# Designing a nanobody against ribosomal protein uL22

The target is large ribosomal subunit protein uL22 from *Natranaerobius thermophilus*.

Target sequence: MEAKATARYVRISPRKAREVIDMIRGKNIEEALGILQLTPKGATKPIEKVVKSAQANAENNFEMNPDSLYISECYVDEGPTLKRFRPRAMGRATPINKKTSHLTVVVKEQKEG

Starting nanobody, numbered sequentially along the chain: QVQLQESGGGLVQAGGSLRLSCAASGNLDSSNHVGWYRQAPGKERELVAGILSTGGPVYADSVKGRFTISRDNAKNTVYLQMNSLKPEDTAVYYCAVVTKDYGVDYENYFYWGQGTQVTVSS

This is the structural model for those sequences.
């Protein structure tokens, strides 16, 4: 039995999001949140929110013990690229691309040791 | 405002040990996290170990079993015991106090020390 949360259209590039989300795969929830809270990267807050949402879903929807959860799977899907232009002097504009991501975290209860 | 001073770095041969100290000169709030980080040339600063305000230690996978973080509240000091050192552990090591976000952005705030060099020779 598993619980899942997804945040869509997050304004973080998939590469930057994967750098962070890969650090928490397989970790119990307490350790994963600790890593995120101690990591000085911009993608940590959106990922922390998804982890907390998955934990809340596990507790509220499946009556799992939130203290015994681990991240069984987590991944980043590429979202739409938002095309923008930066205004420049003399009427010129430079194209810029703003990537987005979809963040998914899946949690399960830990097995008895 | 907290000021942090790292010490204990130096040159050591592979397989050796070092103990880093991070002394705080201001009041540390018990709700803060404290961490050790490292940055090798050309790489981003990375978490090595931390002590959460809730008490549990956290370690990077690359140092688990070799490094131990501990805290002496009476001395306002956090230690990083580094055993079985490898050349790949060579970096500038920084300590930081991480405070809870108090603003609109929900961002944690990092207060960094100046760093101490650790060099592990083969």
């Amino acid at each position: 039995m598993e619980a899942k949360a997804t945040a869509r259209y997050v304004r973080i590039s998939p590469r930057k999001a994967r750098e962070v989300i890969d650090m928490i795969r397989g970790k119990n929830i307490e350790e994963a949140l600790g890593i995120l809270q101690l990591t000085p990267k911009g993608a940590t807050k959106p990922i922390e929110k998804v982890v907390k949402s998955a934990q809340a879903n596990a507790e509220n929807n499946f009556e799992m013990n939130p203290d015994s959860l681990y991240i069984s799977e987590c991944y980043v899907d590429e979202g739409p690229t938002l095309k923008r232009f930066r205004p420049r002097a003399m009427g010129r504009a430079t194209p810029i691309n703003k990537k987005t991501s979809h963040l998914t975290v899946v949690v399960k209860e830990q097995k008895e040791g | 405002q907290v000021q942090l001073q790292e010490s204990g770095g130096g040159l050591v041969q592979a397989g050796g040990s070092l103990r880093l100290s991070c002394a705080a000169s201001g009041n540390l709030d018990s709700s803060n996290h404290v961490g050790w980080y490292r940055q090798a040339p050309g790489k981003e600063r990375e978490l090595v170990a931390g002590i959460l305000s809730t008490g549990g230690p956290v370690y990077a996978d690359s140092v688990k079993g070799r490094f131990t973080i501990s805290r002496d509240n009476a001395k306002n000091t956090v230690y990083l015991q580094m055993n079985s050192l490898k050349p790949e552990d060579t970096a500038v090591y920084y300590c930081a106090v991480v405070t809870k976000d108090y603003g609109v952005d929900y961002e944690n705030y990092f207060y960094w020390g100046q760093g101490t060099q650790v060099t592990v020779s083969s």

All structures and binding effects described here come from computational prediction, not laboratory measurement.

## CDR2 and CDR3 side chains

Problem: Is Leu52Tyr predicted to make the binder–target association less stable?

Solution: Yes, the modelled association is less stable, so the starting nanobody remains the parent sequence. Binder Leu52, in CDR2, rests against Gly34 and Leu38 on a target helix. Tyrosine still meets target Gly34, reaches Glu30 and Glu31, and hydrogen-bonds to the Glu30 backbone, but gives up Leu38. The lost hydrophobic fit seems to outweigh these additions.

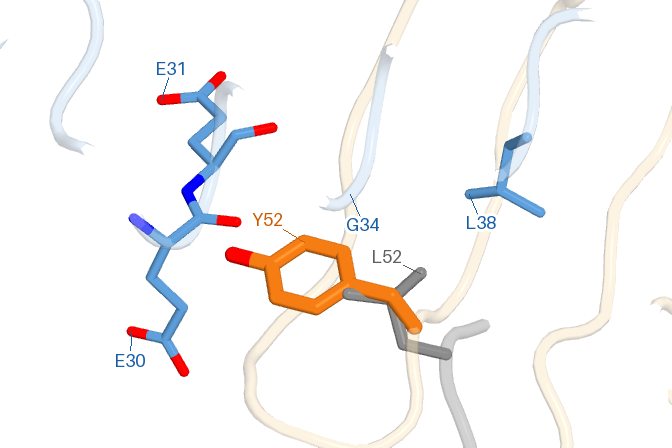
Leu52Tyr, with the old side chain gray, the new one orange, and target Glu30, Glu31, Gly34 and Leu38 blue. Throughout, dashed lines are the polar contacts of just the one model drawn; the discussion ignores those that don't recur across predictions.

Problem: Going by predicted binding, would I regret ordering Asn108Glu?

Solution: Not really; predicted binding is about the same, and the parent sequence stays. Binder Asn108, in CDR3, hydrogen-bonds to the backbone of target Gln37, whereas glutamate finds no lasting partner. The backbone hydrogen bond from binder Tyr106 to target Lys45 also disappears, suggesting that neither bond is essential.

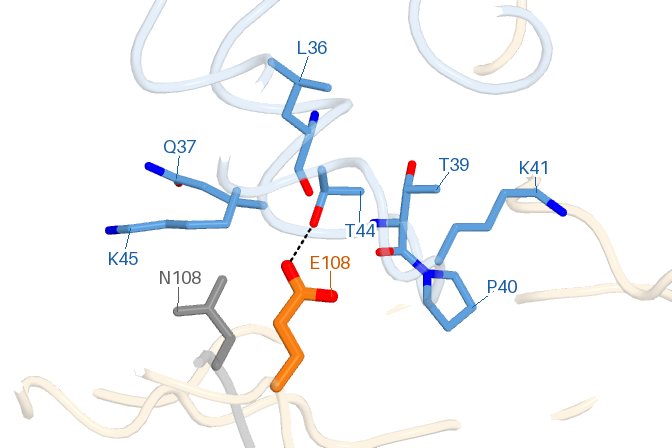
Asn108Glu among target residues including Gln37, Pro40 and Lys45.

Problem: Would swapping the parent sequence for the Tyr59Phe + Val98Ser + Tyr106Leu + Phe110Ile variant improve our hit?

Solution: No, it is a predicted setback and is dropped. In CDR3, binder Phe110 covers target Leu38 and Pro40, while the smaller isoleucine reaches only Pro40. Ser98 loses valine's faint touch on target Leu38, and Leu106 leans on target Lys45 without the earlier backbone hydrogen bond. Binder Asn108 loses its bond to target Gln37, and CDR2 residue 59 grazes target Glu31 either way. Poorer coverage of Leu38 is a plausible cause, but no replacement can be blamed individually.

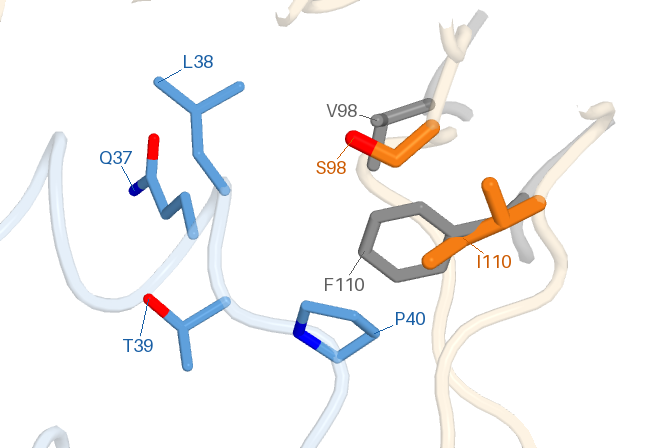
Phe110Ile and Val98Ser with target Gln37, Leu38, Thr39 and Pro40.

## Binder positions near target Leu38

Problem: Does Gly50Ala leave the predicted affinity intact?

Solution: No, predicted affinity drops, and glycine stays. Binder Gly50, in CDR2, just brushes target Leu38. The alanine variant cannot be placed reliably on the target, so its contacts are unknown; there may be too little room for even a methyl group.

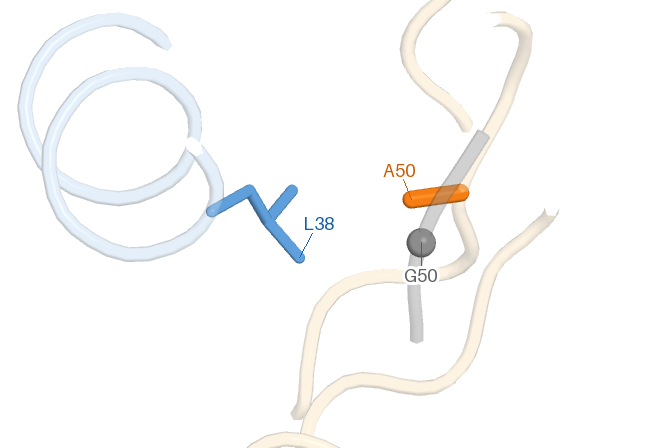
Gly50Ala beside target Leu38.

Problem: Does Val34Phe make the modelled association less stable?

Solution: No, the association is predicted to become more stable, and Phe34 joins the parent sequence. This CDR1 position has only marginal contact with target Leu38 before and after, and binder Tyr106 loses its backbone hydrogen bond to target Lys45. The contacts do not explain the gain, although a larger side chain could alter the nanobody's internal packing.

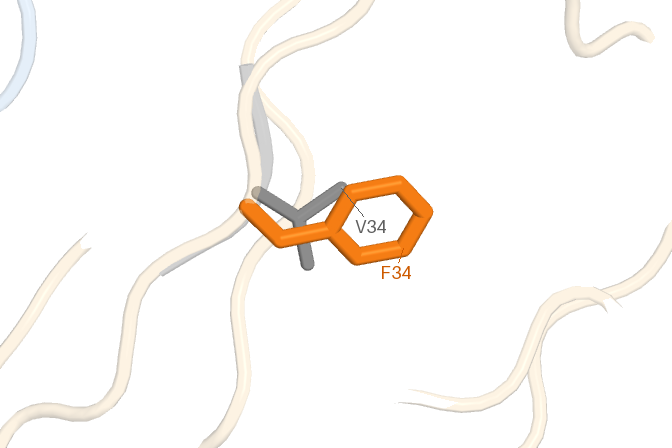
Val34Phe, with no target residue near enough to draw.

Problem: Is Gly50Val an order I'd regret, judging by computed binding?

Solution: Probably; computed binding gets far worse, and the variant is discarded. Glycine's light contact with target Leu38 again gives way to a complex with no dependable arrangement. Both alanine and the bulkier, branched valine do harm, which suggests that binder position 50 must leave space free.

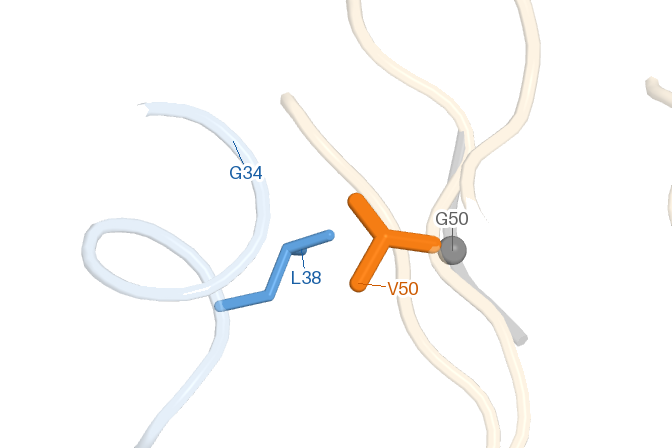
Gly50Val laid onto the earlier design's pose, with target Gly34 and Leu38.

## CDR2 and the target's acidic patch

Problem: Would moving from the parent sequence to the Gly56Ile variant improve our hit?

Solution: No, the prediction is a lateral change, and it is not kept. Binder Gly56 has no persistent target contact, while isoleucine reaches target Glu30. Meanwhile, binder Val58 shifts from target Ile35 and Leu38 to Glu31, so a gain in one place may be cancelled by a loss nearby.

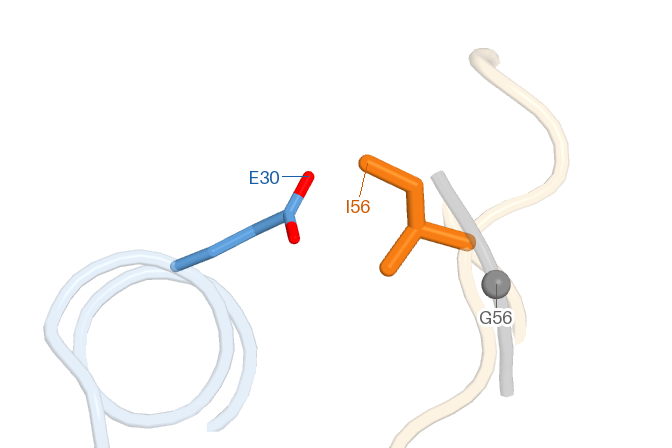
Gly56Ile next to target Glu30.

Problem: Does Gly56Phe leave the computed affinity where it is?

Solution: No, computed affinity actually increases, and Phe56 is carried forward. Where glycine offers no side chain, the ring lies against target Glu30 and Glu31. Glutamate has nonpolar methylene groups beneath its charged tip, and a broad aromatic face probably covers these well.

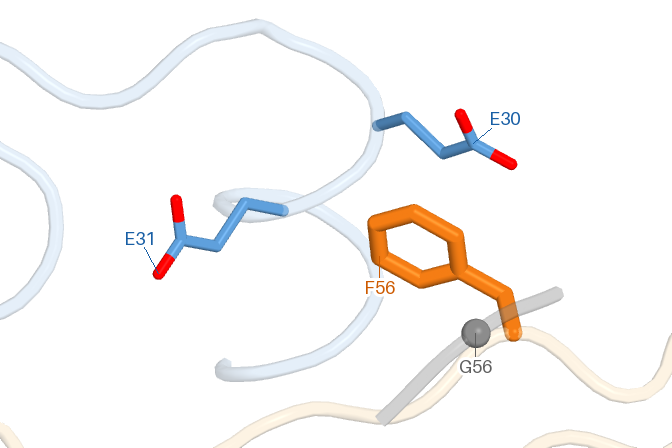
Gly56Phe with target Glu30 and Glu31.

Problem: Is Thr54Arg expected to destabilize the association?

Solution: No, predicted stability is about the same, so threonine remains. Binder Thr54 does not engage the target, whereas arginine lies along target Glu30 and forms a salt bridge with it. The cost of desolvating the charges and restraining a flexible side chain may offset their attraction.

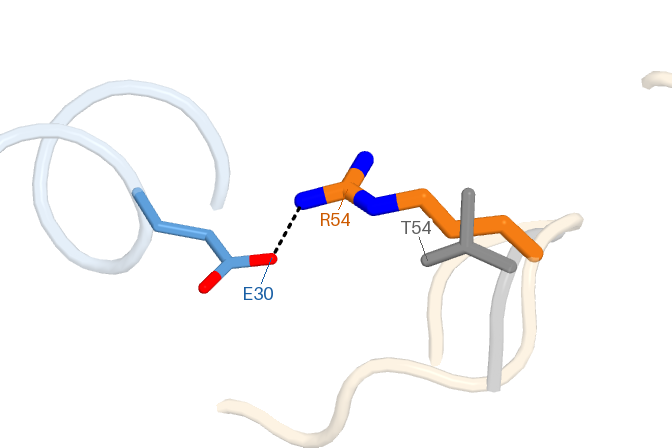
Thr54Arg beside target Glu30.

Problem: Would I regret ordering Phe56Tyr, as far as modelled binding goes?

Solution: Not really; modelled binding is essentially unchanged, and Phe56 stays. Both rings cover target Glu30 and Glu31, and the added hydroxyl gains no hydrogen bond to the target. Binder framework residue Tyr37 loses its packing against target Leu38 without an evident penalty. The ring seems to be the useful feature at position 56.

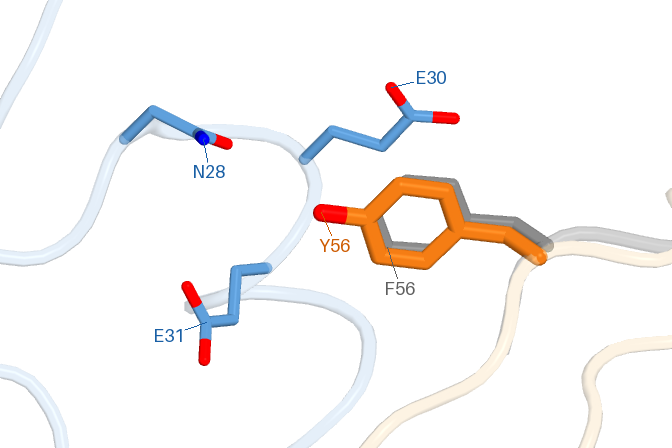
Phe56Tyr with target Asn28, Glu30 and Glu31.

## The target surface from Gly34 to Lys45

Problem: Would exchanging the parent sequence for Leu52Lys + Phe56Gly + Tyr59Phe + Phe110Gln improve our hit?

Solution: No, it is a large predicted setback, and none of it is kept. Binder position 52 lets go of target Gly34 and Leu38, position 56 of Glu30 and Glu31, and position 110 of Leu38, Thr39 and Pro40. Residue 59 trades a glancing contact with target Glu31 for one with Ile35. The nanobody moves on the target, with binder Tyr37 losing its packing against Leu38 and binder Asn108 its bond to Gln37. Removing so much nonpolar surface probably explains the result, though the individual effects cannot be separated.

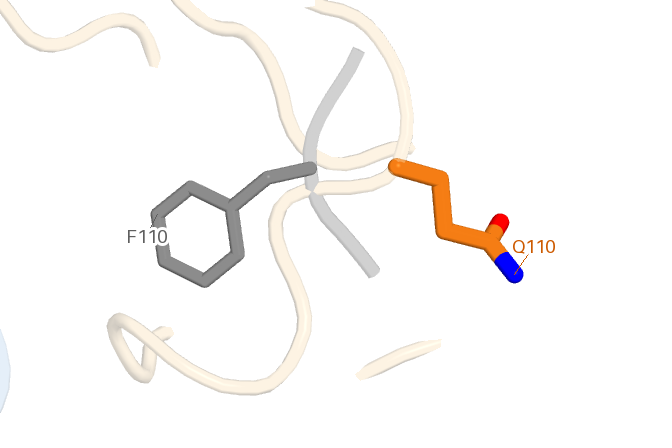
Phe110Gln, with the old binder laid onto the new pose and no target residue close enough to draw.

Problem: Does the predicted affinity survive Tyr106Trp intact?

Solution: Yes, predicted affinity is intact but no better, so the parent sequence stands. Either CDR3 ring only skims target Lys45, and binder Tyr37 loses its packing against target Leu38. A larger ring apparently adds little where it has so little to lie against.

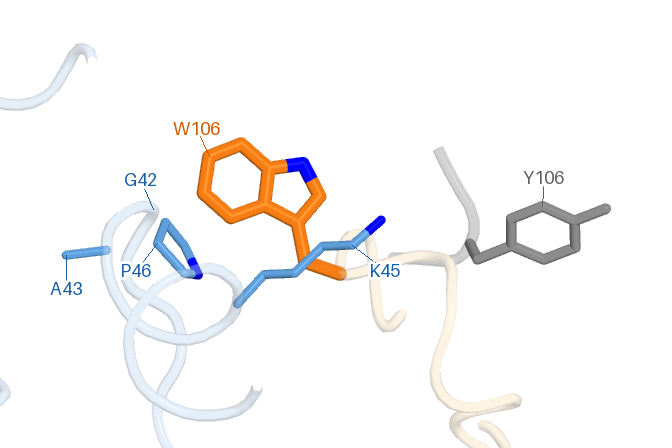
Tyr106Trp, with the old binder laid onto the new pose, near target Gly42, Ala43, Lys45 and Pro46.

Problem: Does Leu52Glu make the computed association less stable?

Solution: Yes, it is predicted to be far less stable, and leucine is retained. Glutamate keeps neither of leucine's contacts with target Gly34 and Leu38, although binder His33 now settles against Leu38. A carboxylate suits this nonpolar patch poorly and may also be repelled by target Glu30 and Glu31.

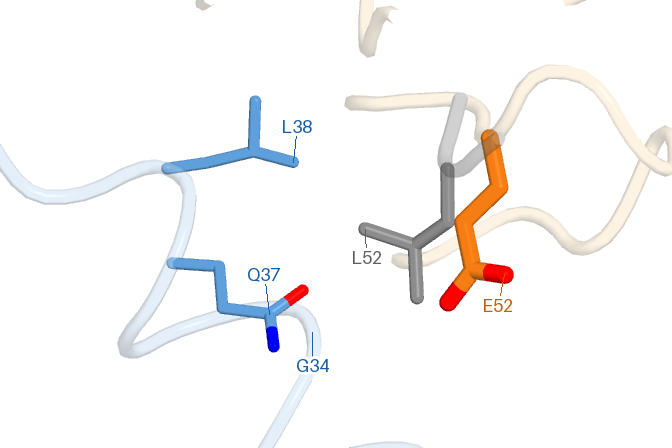
Leu52Glu with target Gly34, Gln37 and Leu38.

Problem: On predicted binding, is Leu52Gly something I'd regret ordering?

Solution: Probably; predicted binding gets worse, and leucine again stays. Removing the side chain forfeits its contacts with target Gly34 and Leu38, and a new contact between binder His33 and Leu38 does not compensate. The penalty is smaller than with glutamate, suggesting that a gap costs less here than a negative charge.

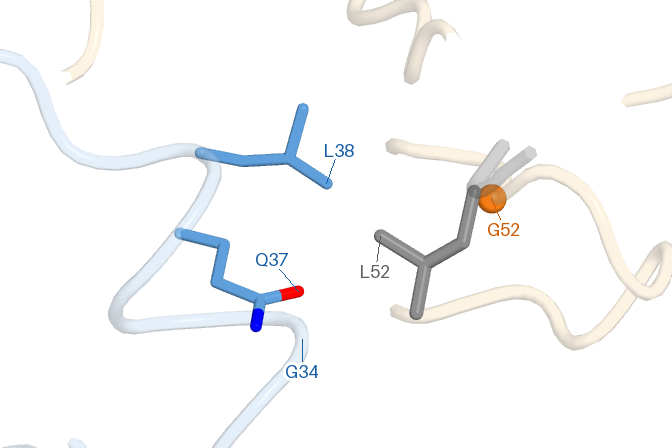
Leu52Gly with target Gly34, Gln37 and Leu38.

## CDR3 and the rim of the interface

Problem: Would swapping the parent sequence for Lys100Tyr + Val104Ser + Tyr106Glu + Glu107Pro improve our hit?

Solution: Yes, it is a predicted improvement, and all four CDR3 replacements enter the parent sequence. Binder Lys100 and Val104 have no stable target partners. In their place, Tyr100 lies against target Gln37 and Glu48 and hydrogen-bonds to both and to target Lys52, while Ser104 makes a backbone hydrogen bond to target Lys45. Binder residue 106 still grazes Lys45, and residue 107 moves its faint contact from target Gly42 to Lys45. The unchanged binder Asp105 gains a salt bridge with target Lys49. The loop seems better matched to this charged helix, perhaps stiffened by proline, but the credit belongs to the set.

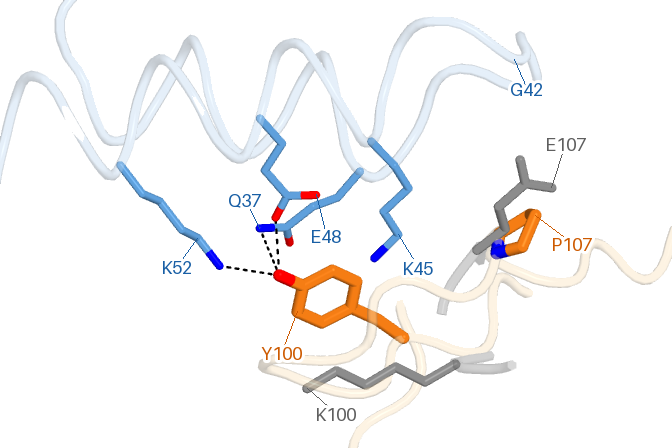
Lys100Tyr and Glu107Pro with target Gln37, Gly42, Lys45, Glu48 and Lys52.

Problem: In this parent sequence, does Thr54Arg leave the modelled affinity intact?

Solution: Yes, modelled affinity holds level, and Thr54 stays. This time neither residue at the CDR2 position makes a lasting target contact. Arginine is thus neutral with or without its salt bridge to target Glu30.

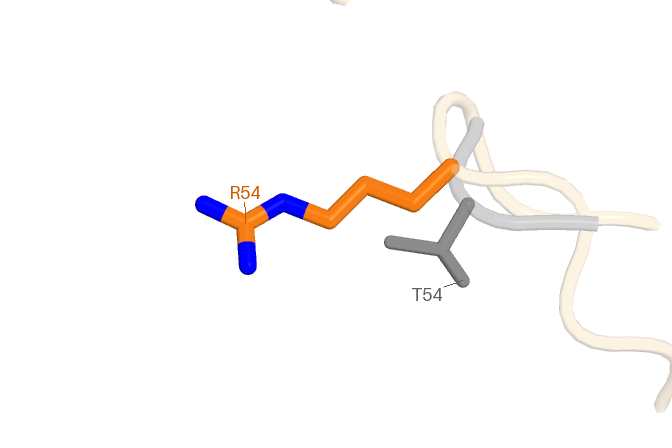
Thr54Arg, with no target residue within drawing distance.

Problem: Is Asp101Glu predicted to loosen the association?

Solution: No, computed stability is about the same, and aspartate remains. Both acidic CDR3 side chains make only fleeting contact with target Lys45, so the extra methylene brings no salt bridge.

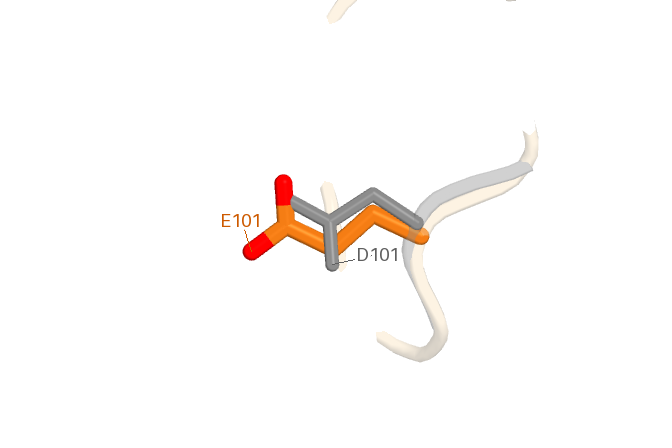
Asp101Glu, with no target residue close enough to show.

Problem: Would the expected binding make me regret ordering Gly103Asp?

Solution: Not really; expected binding hardly changes, and the replacement is not adopted. Neither residue at this CDR3 position holds on to the target. Neighbouring binder Tyr102 comes to rest against target Lys52, without a clear benefit.

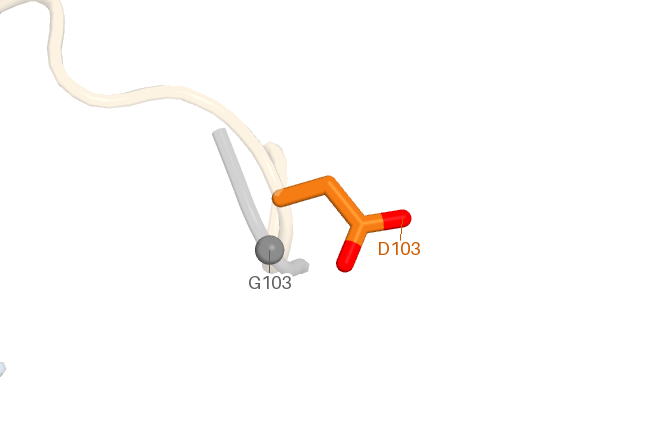
Gly103Asp, with no target residue near enough to appear.

Problem: Would trading the parent sequence for the Tyr100Ser variant improve our hit?

Solution: No, it is predicted to be a sideways move, so Tyr100 stays. Serine gives up tyrosine's interactions with target Gln37, Glu48 and Lys52, apart from a slight touch on Gln37, while binder Asn108 gains a hydrogen bond to that glutamine. Either this bond compensates or tyrosine contributes less than its contacts suggest. The earlier CDR3 gain does not appear to require it.

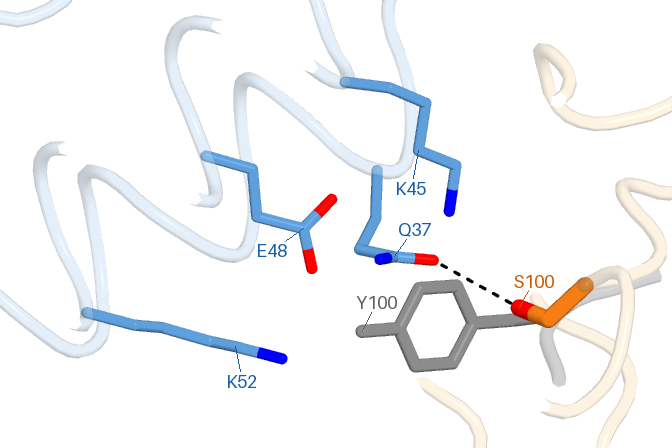
Tyr100Ser with target Gln37, Lys45, Glu48 and Lys52.

## The whole interface

The best design carries Val34Phe + Gly56Phe + Lys100Tyr + Val104Ser + Tyr106Glu + Glu107Pro. It is predicted to bind far better than the starting nanobody, with a confidently modelled interface.

Final sequence: QVQLQESGGGLVQAGGSLRLSCAASGNLDSSNHFGWYRQAPGKERELVAGILSTGFPVYADSVKGRFTISRDNAKNTVYLQMNSLKPEDTAVYYCAVVTYDYGSDEPNYFYWGQGTQVTVSS

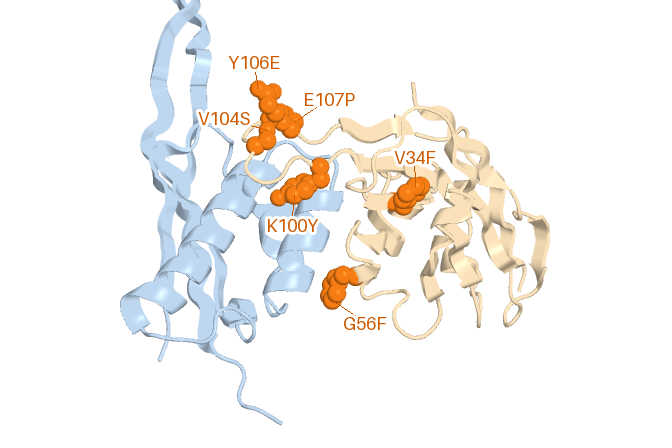
The final complex, with the target pale blue, the binder pale orange and the side chains that differ from the start as orange spheres.

The predictions favor a hydrophobic surround for target Leu38 and nearby Gly34, Ile35 and Pro40. Binder Leu47, Leu52, Val58, Phe110 and Trp112 supply it, with Gly50 apparently leaving room. The evidence is firmest for Leu52 and Gly50; Phe110 is changed only in combinations, and the others are judged from contacts alone. Untested polar contacts border this patch: binder His33 and Tyr37 hydrogen-bond to target Gln37 and the Leu38 backbone, while binder Glu44, Asp61 and Lys64 pair with target Lys41, Lys27 and Glu31, respectively.

They also favor phenylalanine at binder position 34, an aromatic ring at 56 over target Glu30 and Glu31, and the revised CDR3 along the target helix from Lys45 to Lys52, with tyrosine or serine at binder position 100. Added charge at binder positions 54, 103 or 108 brings no computed benefit. The changes to avoid, on these predictions, are adding bulk at 50, replacing Leu52 with a charged, tiny or large aromatic residue, and stripping several nonpolar contacts at once.